A phenylalanine on a target helix lies at the heart of this site, surrounded by hydrophobic side chains from the binder. The target is a Rho termination factor N-terminal domain-containing protein from Halomonas, and the binder is a three-helix minibinder of 63 residues. All structures and outcomes here are computed predictions, plausible but untested by experiment.

Target sequence: MEKLSLSKIKSPSGALGEIERVTVAITNQLPVTAWLDVELVEILLKYHPVFVRKVSRHYEVVSGFRAFHTVSTLLESDEEIRVRITSAEEPSLVRGALFELFSHSLMHCADAMEARERVYQQLKKLSTSLRDKYGIRKPTQLSTRELKAIMGLEGRRIAPSKRRKSELQRIMESR

Starting binder: SEADAEFLAEPLAVIIMDFRMANPGITEEQLRQIFSAFGFSDEEFYAALENFKENYEHLFEGQ

The two are predicted to dock like this:
């Protein structure tokens, strides 16, 4: 691993940038200071590494978008973090990024069916050609039955999301 | 390519770790099926599983 200043690490462009924006949009936005002290950043990044690629005079994040967002919120721009540098090609980076997005979204939204529906709607915003080009199954190609089976929710009905929604829930669903 | 294979094994192993933490009873076969449903070959899955065993499996000692 290498130590890099946060000021040297930028968001990627293109497909990876689209994936990063969706990943950040669906990530829990609890204040990071409520659950993560700065002395625990090294432990966080040990188990959720940030991967970067070198682009001219800076680096772009290509994997570990949630961990990167977390530490960037907590730390100042002149502070350093440990990262992994990769020379992998764009198709493999995108496949990894899509799986990071889908797996964590599905796995960590288990407690609320409305949250799962919101994540599903956000995933539908990814371009069809992006998902088809890189071999990741489209969320719209996964039936409700298949999605429930993967998440261990077979036999459950998705509750009507509109009956007792808060204003916040309605805003979140419009994403 | 060799760099692509090395990259994929690492973030996929982190995802295996996260599945194990979130779902303590999840089996290797269940993980393989999830990876397959998302377009990863068995070769890609087992490379990730090997990386997980080398780098993260010790977190689950005593389970």
């Amino acid at each position: 691993m290498e130590k890099l200043s946060l000021s040297k690490i930028k968001s990627p462009s293109g497909a990876l940038g689209e994936i990063e924006r969706v990943t950040v949009a669906i990530t829990n936005q609890l204040p990071v200071t409520a659950w993560l002290d700065v002395e625990l950043v090294e432990i966080l990044l040990k188990y959720h590494p940030v991967f970067v690629r070198k682009v001219s005079r800076h680096y772009e994040v290509v994997s570990g978008f949630r961990a990167f967002h977390t530490v960037s919120t907590l730390l100042e721009s002149d502070e350093e973090i440990r990262v992994r540098i990769t020379s992998a090609e764009e198709p493999s980076l995108v496949r990894g990024a899509l799986f990071e997005l889908f797996s964590h979204s599905l796995m960590h939204c288990a407690d609320a069916m409305e949250a799962r529906e919101r994540v599903y709607q956000q995933l539908k915003k990814l371009s069809t050609s992006l998902r088809d080009k890189y071999g990741i199954r489209k969320p719209t190609q996964l039936s409700t039955r298949e999605l429930k089976a993967i998440m261990g929710l077979e036999g459950r009905r998705i509750a009507p999301s509109k009956r007792r929604k808060s204003e916040l829930q309605r805003i979140m669903e419009s994403r | 390519s060799e760099a692509d294979a090395e990259f994929l094994a690492e973030p996929l192993a982190v995802i295996i770790m996260d599945f194990r933490m979130a779902n303590p009873g999840i089996t290797e076969e269940q993980l393989r099926q999830i990876f397959s449903a998302f377009g990863f070959s068995d070769e890609e899955f087992y490379a990730a599983l090997e990386n997980f065993k080398e780098n993260y499996e010790h977190l689950f000692e005593g389970q």

That phenylalanine is target Phe99. Each step makes replacements in the working design, the best binder so far.

## Step 1: Position 56

The first replacement is tyrosine 56 to leucine in helix 3, where the tyrosine rests against target Tyr47. Predicted affinity is much lower, and the starting design stays. The variant cannot be placed reliably on the target, but a flat ring may suit Tyr47 better than a branched aliphatic chain.

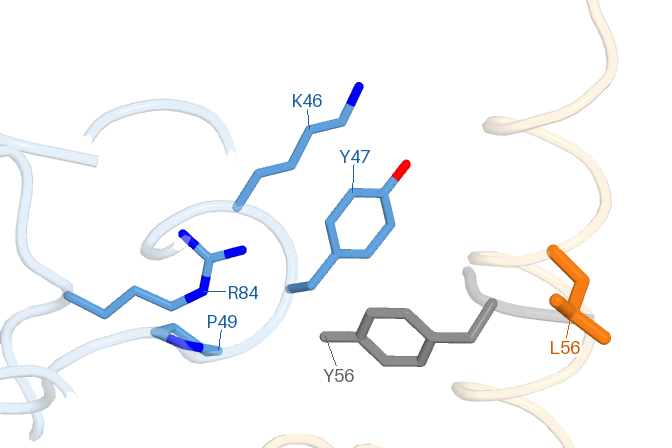
Tyrosine 56 to leucine near target Lys46 and Tyr47, with the old side chain gray, the new one orange and target residues blue. In every panel, a dashed line is a polar contact in that particular model; the discussion ignores those that don't recur across predictions.

## Step 2: Position 35

In helix 2, phenylalanine 35 to isoleucine alters a contact with target Phe99. Predicted affinity is lower, so the phenylalanine stays. Ile35 still meets Phe99, but helix 1 loses contacts with target His48, Glu100 and Met107, suggesting that the smaller side chain shifts how the binder sits.

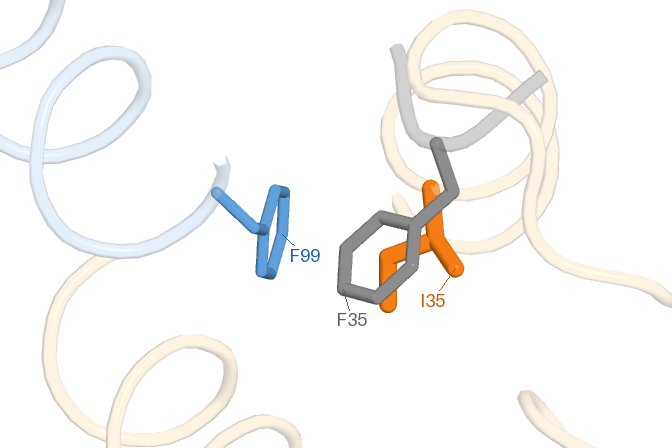
Phenylalanine 35 to isoleucine beside target Phe99.

## Step 3: Position 7

Phenylalanine 7 to arginine replaces a helix 1 ring nestled among target Phe51, Ser63, Thr86, Ala88, Ser92 and Leu93. The variant has lower predicted affinity and is dropped. Its binding position is uncertain; a long, charged chain probably fits this uncharged pocket poorly.

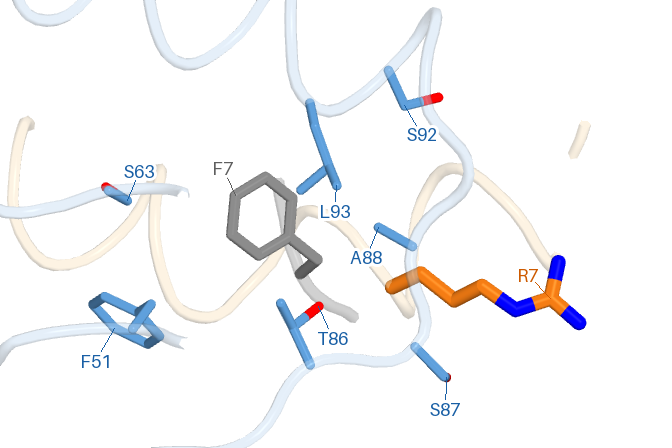
Phenylalanine 7 to arginine among target Phe51, Thr86, Ala88 and Leu93.

## Step 4: Positions 4, 8 and 14

Helix 1 receives aspartate 4 to tyrosine, leucine 8 to threonine and valine 14 to tyrosine. Asp4 lies against target Ala88, Glu89 and Ser92 and hydrogen-bonds to the Glu89 backbone; Leu8 touches target Ser92, and Val14 target Pro49. Predicted affinity is far lower, and none is kept. No dependable complex emerges. The tyrosines may crowd the interface, though no single replacement can be blamed.

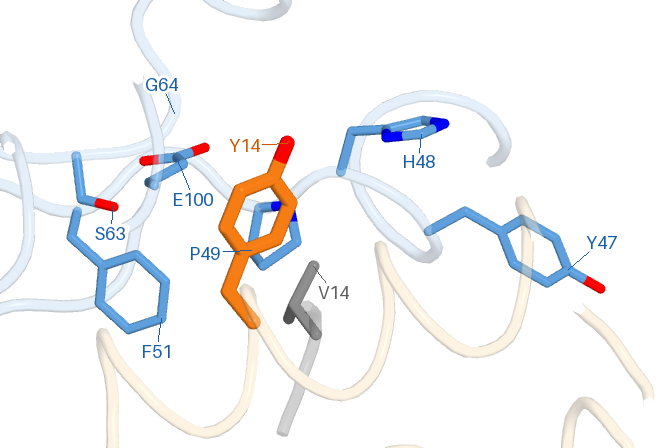
Valine 14 to tyrosine near target His48, Pro49 and Phe51.

## Step 5: Positions 15, 18 and 38

This step combines isoleucine 15 to glutamine, aspartate 18 to leucine and phenylalanine 38 to isoleucine. In helix 1, Ile15 touches target Phe99 and Glu100, while Asp18 hydrogen-bonds to target His48 and His104 and meets Met107. Phe38, in helix 2, covers target Phe99, Phe102, Leu106 and Ile136.

The set is discarded, with much lower predicted affinity. Its contacts cannot be trusted, but giving up both hydrogen bonds and aromatic packing is a plausible cause.

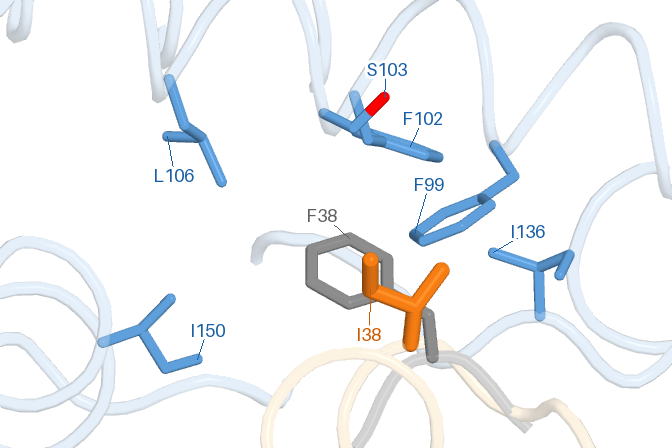
Phenylalanine 38 to isoleucine, overlaid on the earlier design's pose, near target Phe99, Phe102 and Leu106.

## Step 6: Positions 33, 36 and 53

Glutamine 33 to asparagine and serine 36 to arginine in helix 2 accompany lysine 53 to arginine in helix 3. None of the old residues contacts the target consistently. Predicted affinity is higher, and all three enter the working design. Arg36 grazes target Gln141, and binder Phe38 gains target Leu142. Helix 2 may settle better against that loop, although these contacts do not reveal which replacement helps.

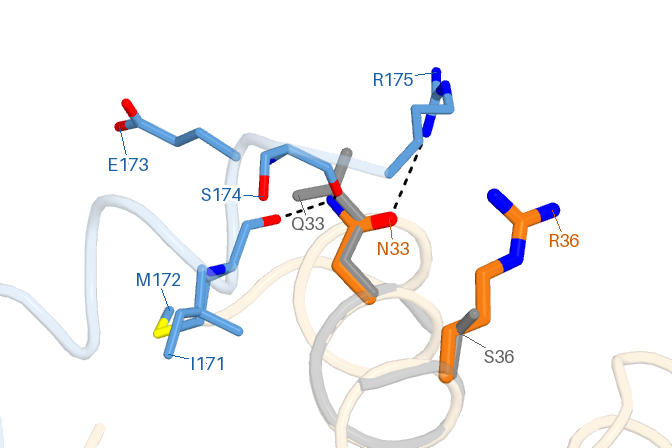
Glutamine 33 to asparagine and serine 36 to arginine, with the old binder overlaid on the new pose and target Ile171 through Arg175 drawn.

## Step 7: Positions 15 and 57

Isoleucine 15 to glutamate comes with glutamate 57 to leucine. Ile15 leans on target Phe99, while Glu57 in helix 3 has no stable target partner. The pair gives higher predicted affinity and is carried forward. Glu15 keeps the Phe99 contact and adds a hydrogen bond to target Ser103. A carbon stem with a polar tip plausibly serves both neighbors, though Leu57, still off the interface, may also contribute.

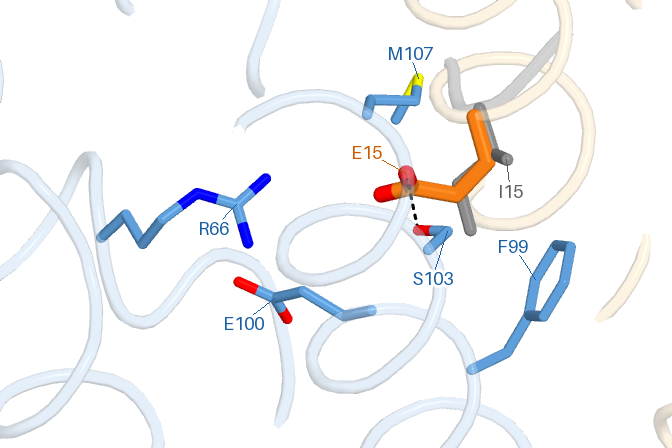
Isoleucine 15 to glutamate near target Arg66, Phe99 and Ser103.

## Step 8: Position 11

Proline 11 to alanine changes a helix 1 residue that sits against target Phe51. Predicted affinity is much higher, and Ala11 joins the working design. It only brushes target Phe51 and Ser63, but binder Ala3 gains contact with target Ser87, and binder Phe7 with target Ser92. Proline cannot donate a backbone hydrogen bond, so alanine probably allows a more regular helix that seats its neighbors better.

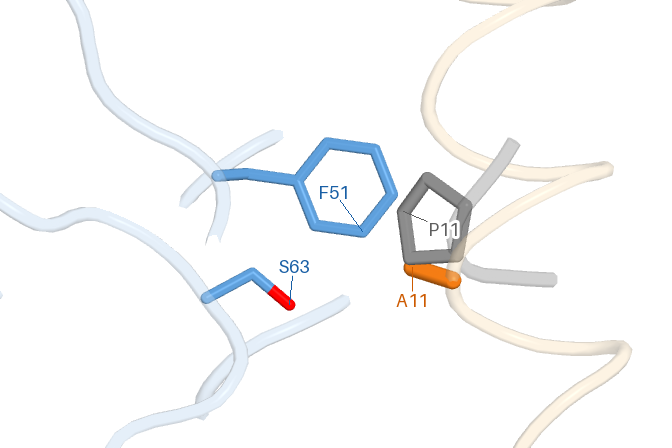
Proline 11 to alanine beside target Phe51 and Ser63.

## Step 9: Position 33

The replacement is asparagine 33 to lysine. By now, Asn33 hydrogen-bonds to the target backbone at Met172 and Ser174. Predicted affinity is about the same, and asparagine stays. Lys33 bonds to Ser174 and binder Gln30 takes over the Met172 bond, while binder Ile34 loses target Phe99. These changes may roughly cancel.

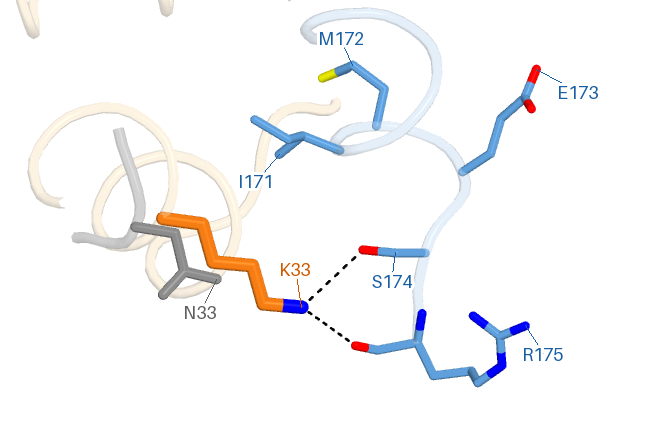
Asparagine 33 to lysine near target Met172 and Ser174.

## Step 10: Positions 10, 44 and 59

Glutamate 10 to aspartate in helix 1 joins glutamate 44 to lysine and leucine 59 to isoleucine in helix 3. Glu10 touches target Phe51 and forms a salt bridge with target Arg84, Glu44 pairs with target Arg95, and Leu59 meets target Tyr47.

Predicted affinity is lower, leaving the working design unchanged. The Phe51 and Tyr47 contacts survive, but both salt bridges vanish, and helix 2 loses contacts with target Thr140 and Gln141. Repulsion between Lys44 and Arg95 is a possible cause, though it is not isolated.

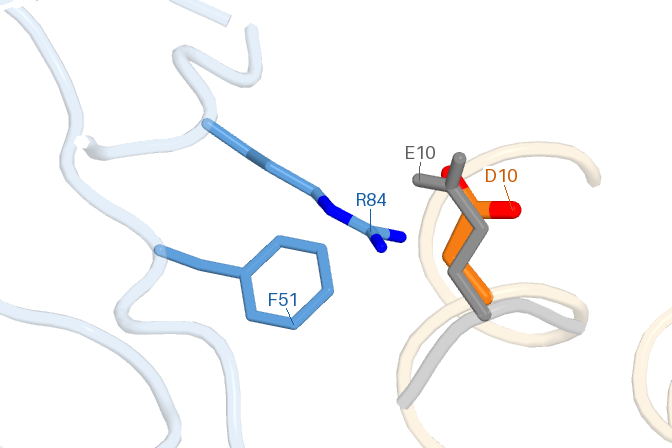
Glutamate 10 to aspartate beside target Phe51 and Arg84.

## Step 11: Positions 17, 56 and 59

Methionine 17 to alanine, tyrosine 56 to histidine and leucine 59 to isoleucine all alter residues touching target Tyr47; Met17, in helix 1, also reaches target His48. Predicted affinity hardly moves, and the variant is not adopted. Ala17 loses contact, but His56, Ile59 and now binder His58 lie against Tyr47. Histidine may preserve the ring packing that leucine cannot offer in step 1.

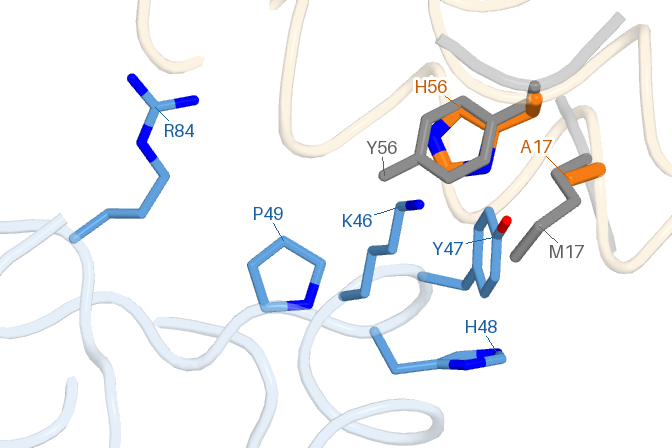
Tyrosine 56 to histidine and methionine 17 to alanine around target Tyr47 and His48.

## Step 12: Positions 4, 37 and 56

The replacements are aspartate 4 to tryptophan, alanine 37 to threonine and tyrosine 56 to isoleucine. Asp4 holds the target loop at Glu89, and Tyr56 meets target Tyr47. Ala37, in helix 2, shares a backbone hydrogen bond with target Gln141 and touches Leu142.

Much lower predicted affinity rules the set out. With no reliable placement the cause is unclear, although losing the ring at 56 echoes step 1, and added bulk at 4 echoes step 4.

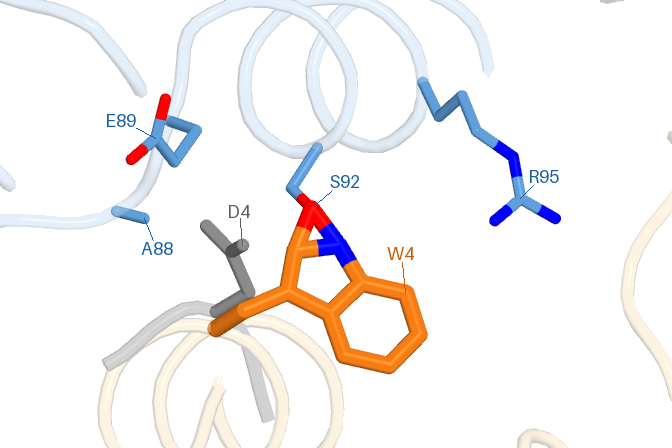
Aspartate 4 to tryptophan near target Ala88, Glu89 and Ser92.

## Step 13: Positions 3 and 10

Alanine 3 to isoleucine and glutamate 10 to alanine both fall in helix 1. Ala3 touches target Ser87, and Glu10 engages target Phe51 and Arg84. Predicted affinity is essentially unchanged, and neither is kept. Ile3 adds target Ala88, while Ala10 retains only Phe51. The Arg84 salt bridge seems dispensable, unless the extra packing offsets its loss.

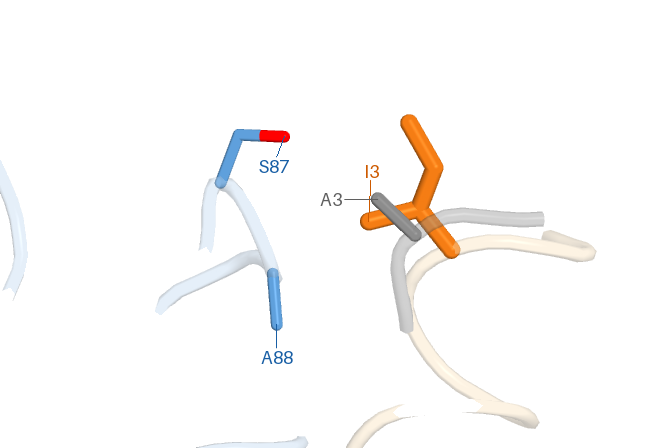
Alanine 3 to isoleucine beside target Ser87 and Ala88.

## Step 14: Positions 3 and 18

Alanine 3 to glutamate, next to target Ser87, is paired with aspartate 18 to serine. Asp18 now has a salt bridge to target Arg66 alongside its His48 hydrogen bond and Met107 contact. Predicted affinity stays about level, and the working design stands. Glu3 skims target Ser87 and Ala88, Ser18 keeps only Met107, and binder Val14 loses His48. The contacts do not explain why these losses cost so little.

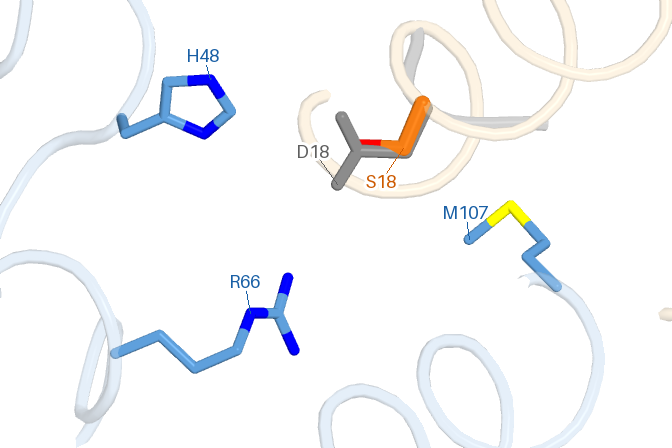
Aspartate 18 to serine near target His48, Arg66 and Met107.

## Step 15: Positions 3, 26 and 56

This step makes alanine 3 to serine, isoleucine 26 to proline in a loop, and tyrosine 56 to valine. The old residues touch target Ser87, Met172 and Tyr47, respectively. Predicted affinity comes out lower, and all are dropped.

Ser3 makes only glancing contact, Pro26 and Val56 disengage, and the salt bridge to target Arg84 breaks. Binder Leu59 and Phe60 pick up target Lys46 and Tyr47, apparently too little to make up for the lost packing.

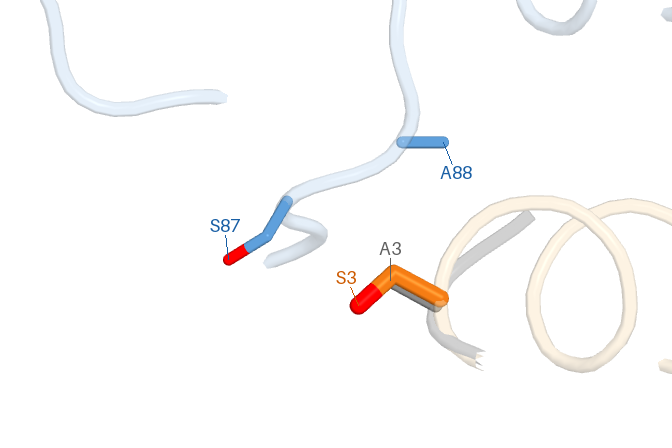
Alanine 3 to serine beside target Ser87 and Ala88.

## Step 16: Positions 17, 18 and 56

Methionine 17 to phenylalanine and aspartate 18 to glutamate accompany tyrosine 56 to leucine. Met17 touches target Tyr47 and His48, Asp18 engages target His48, Arg66 and Met107, and Tyr56 rests on Tyr47. The result is lower predicted affinity, so the variant is set aside.

Phe17 makes only faint contact, Glu18 keeps His48 and Met107 but lacks the salt bridge, and Leu56 leaves the target. Step 1 makes the leucine a likely contributor.

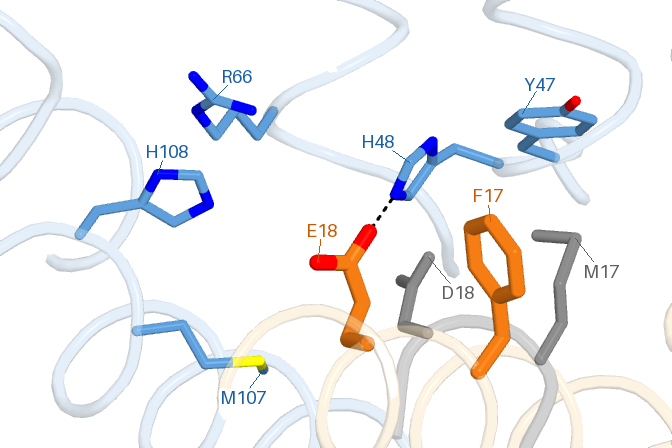
Aspartate 18 to glutamate and methionine 17 to phenylalanine near target Tyr47, His48 and Arg66.

## Step 17: Positions 2 and 14

Helix 1 takes glutamate 2 to lysine and valine 14 to isoleucine. Glu2 has no lasting target contact, while Val14 sits on target His48 and Pro49. There is no clear change in predicted affinity, and neither is retained. Ile14 touches target Pro49 and Phe51, and binder Met17 loses His48, suggesting that the extra carbon merely redistributes packing.

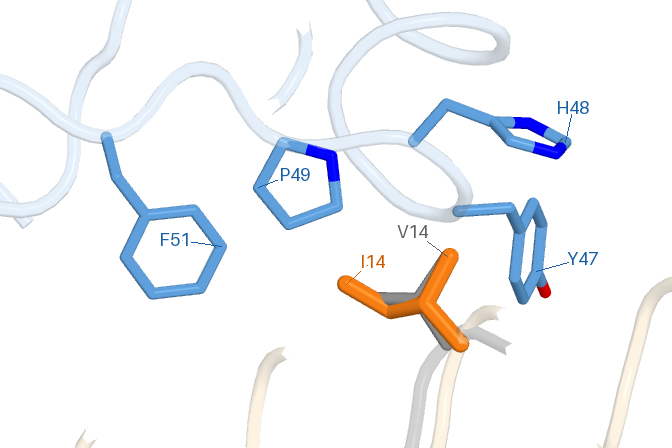
Valine 14 to isoleucine near target His48, Pro49 and Phe51.

## The design and its target

The best design carries the replacements from steps 6, 7 and 8: Ala11, Glu15, Asn33, Arg36, Arg53 and Leu57. Its predicted affinity is much higher than the starting binder's, and its interface is modelled with confidence.

Final binder: SEADAEFLAEALAVEIMDFRMANPGITEEQLRNIFRAFGFSDEEFYAALENFRENYLHLFEGQ

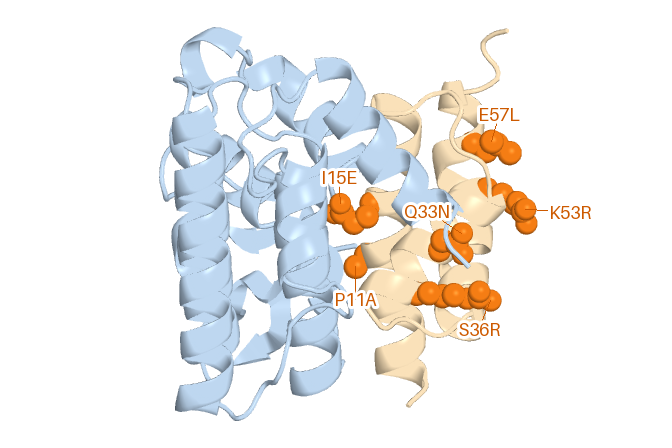
The final complex, with the target pale blue, the binder pale orange and side chains that differ from the start as orange spheres.

The predictions favor aromatic side chains on all three binder helices: Phe7 in the pocket by target Phe51 and Leu93, Phe35 against target Phe99, and Tyr56 against target Tyr47, where histidine is tolerated in one combination. Binder Phe38 spans the hydrophobic patch beside Phe99, though it is never tested alone. The largest predicted gain comes from alanine in place of proline at binder position 11.

On evidence from combined replacements, the predictions also favor glutamate at binder position 15, reaching target Ser103, and at 44, facing target Arg95. Binder positions 2, 3, 10, 17, 18 and 33 appear more forgiving, and 14 accepts valine or isoleucine. They disfavor arginine at 7, isoleucine at 35 and aliphatic chains at 56, and, less certainly, large rings at 4 or 14 and a positive charge at 44.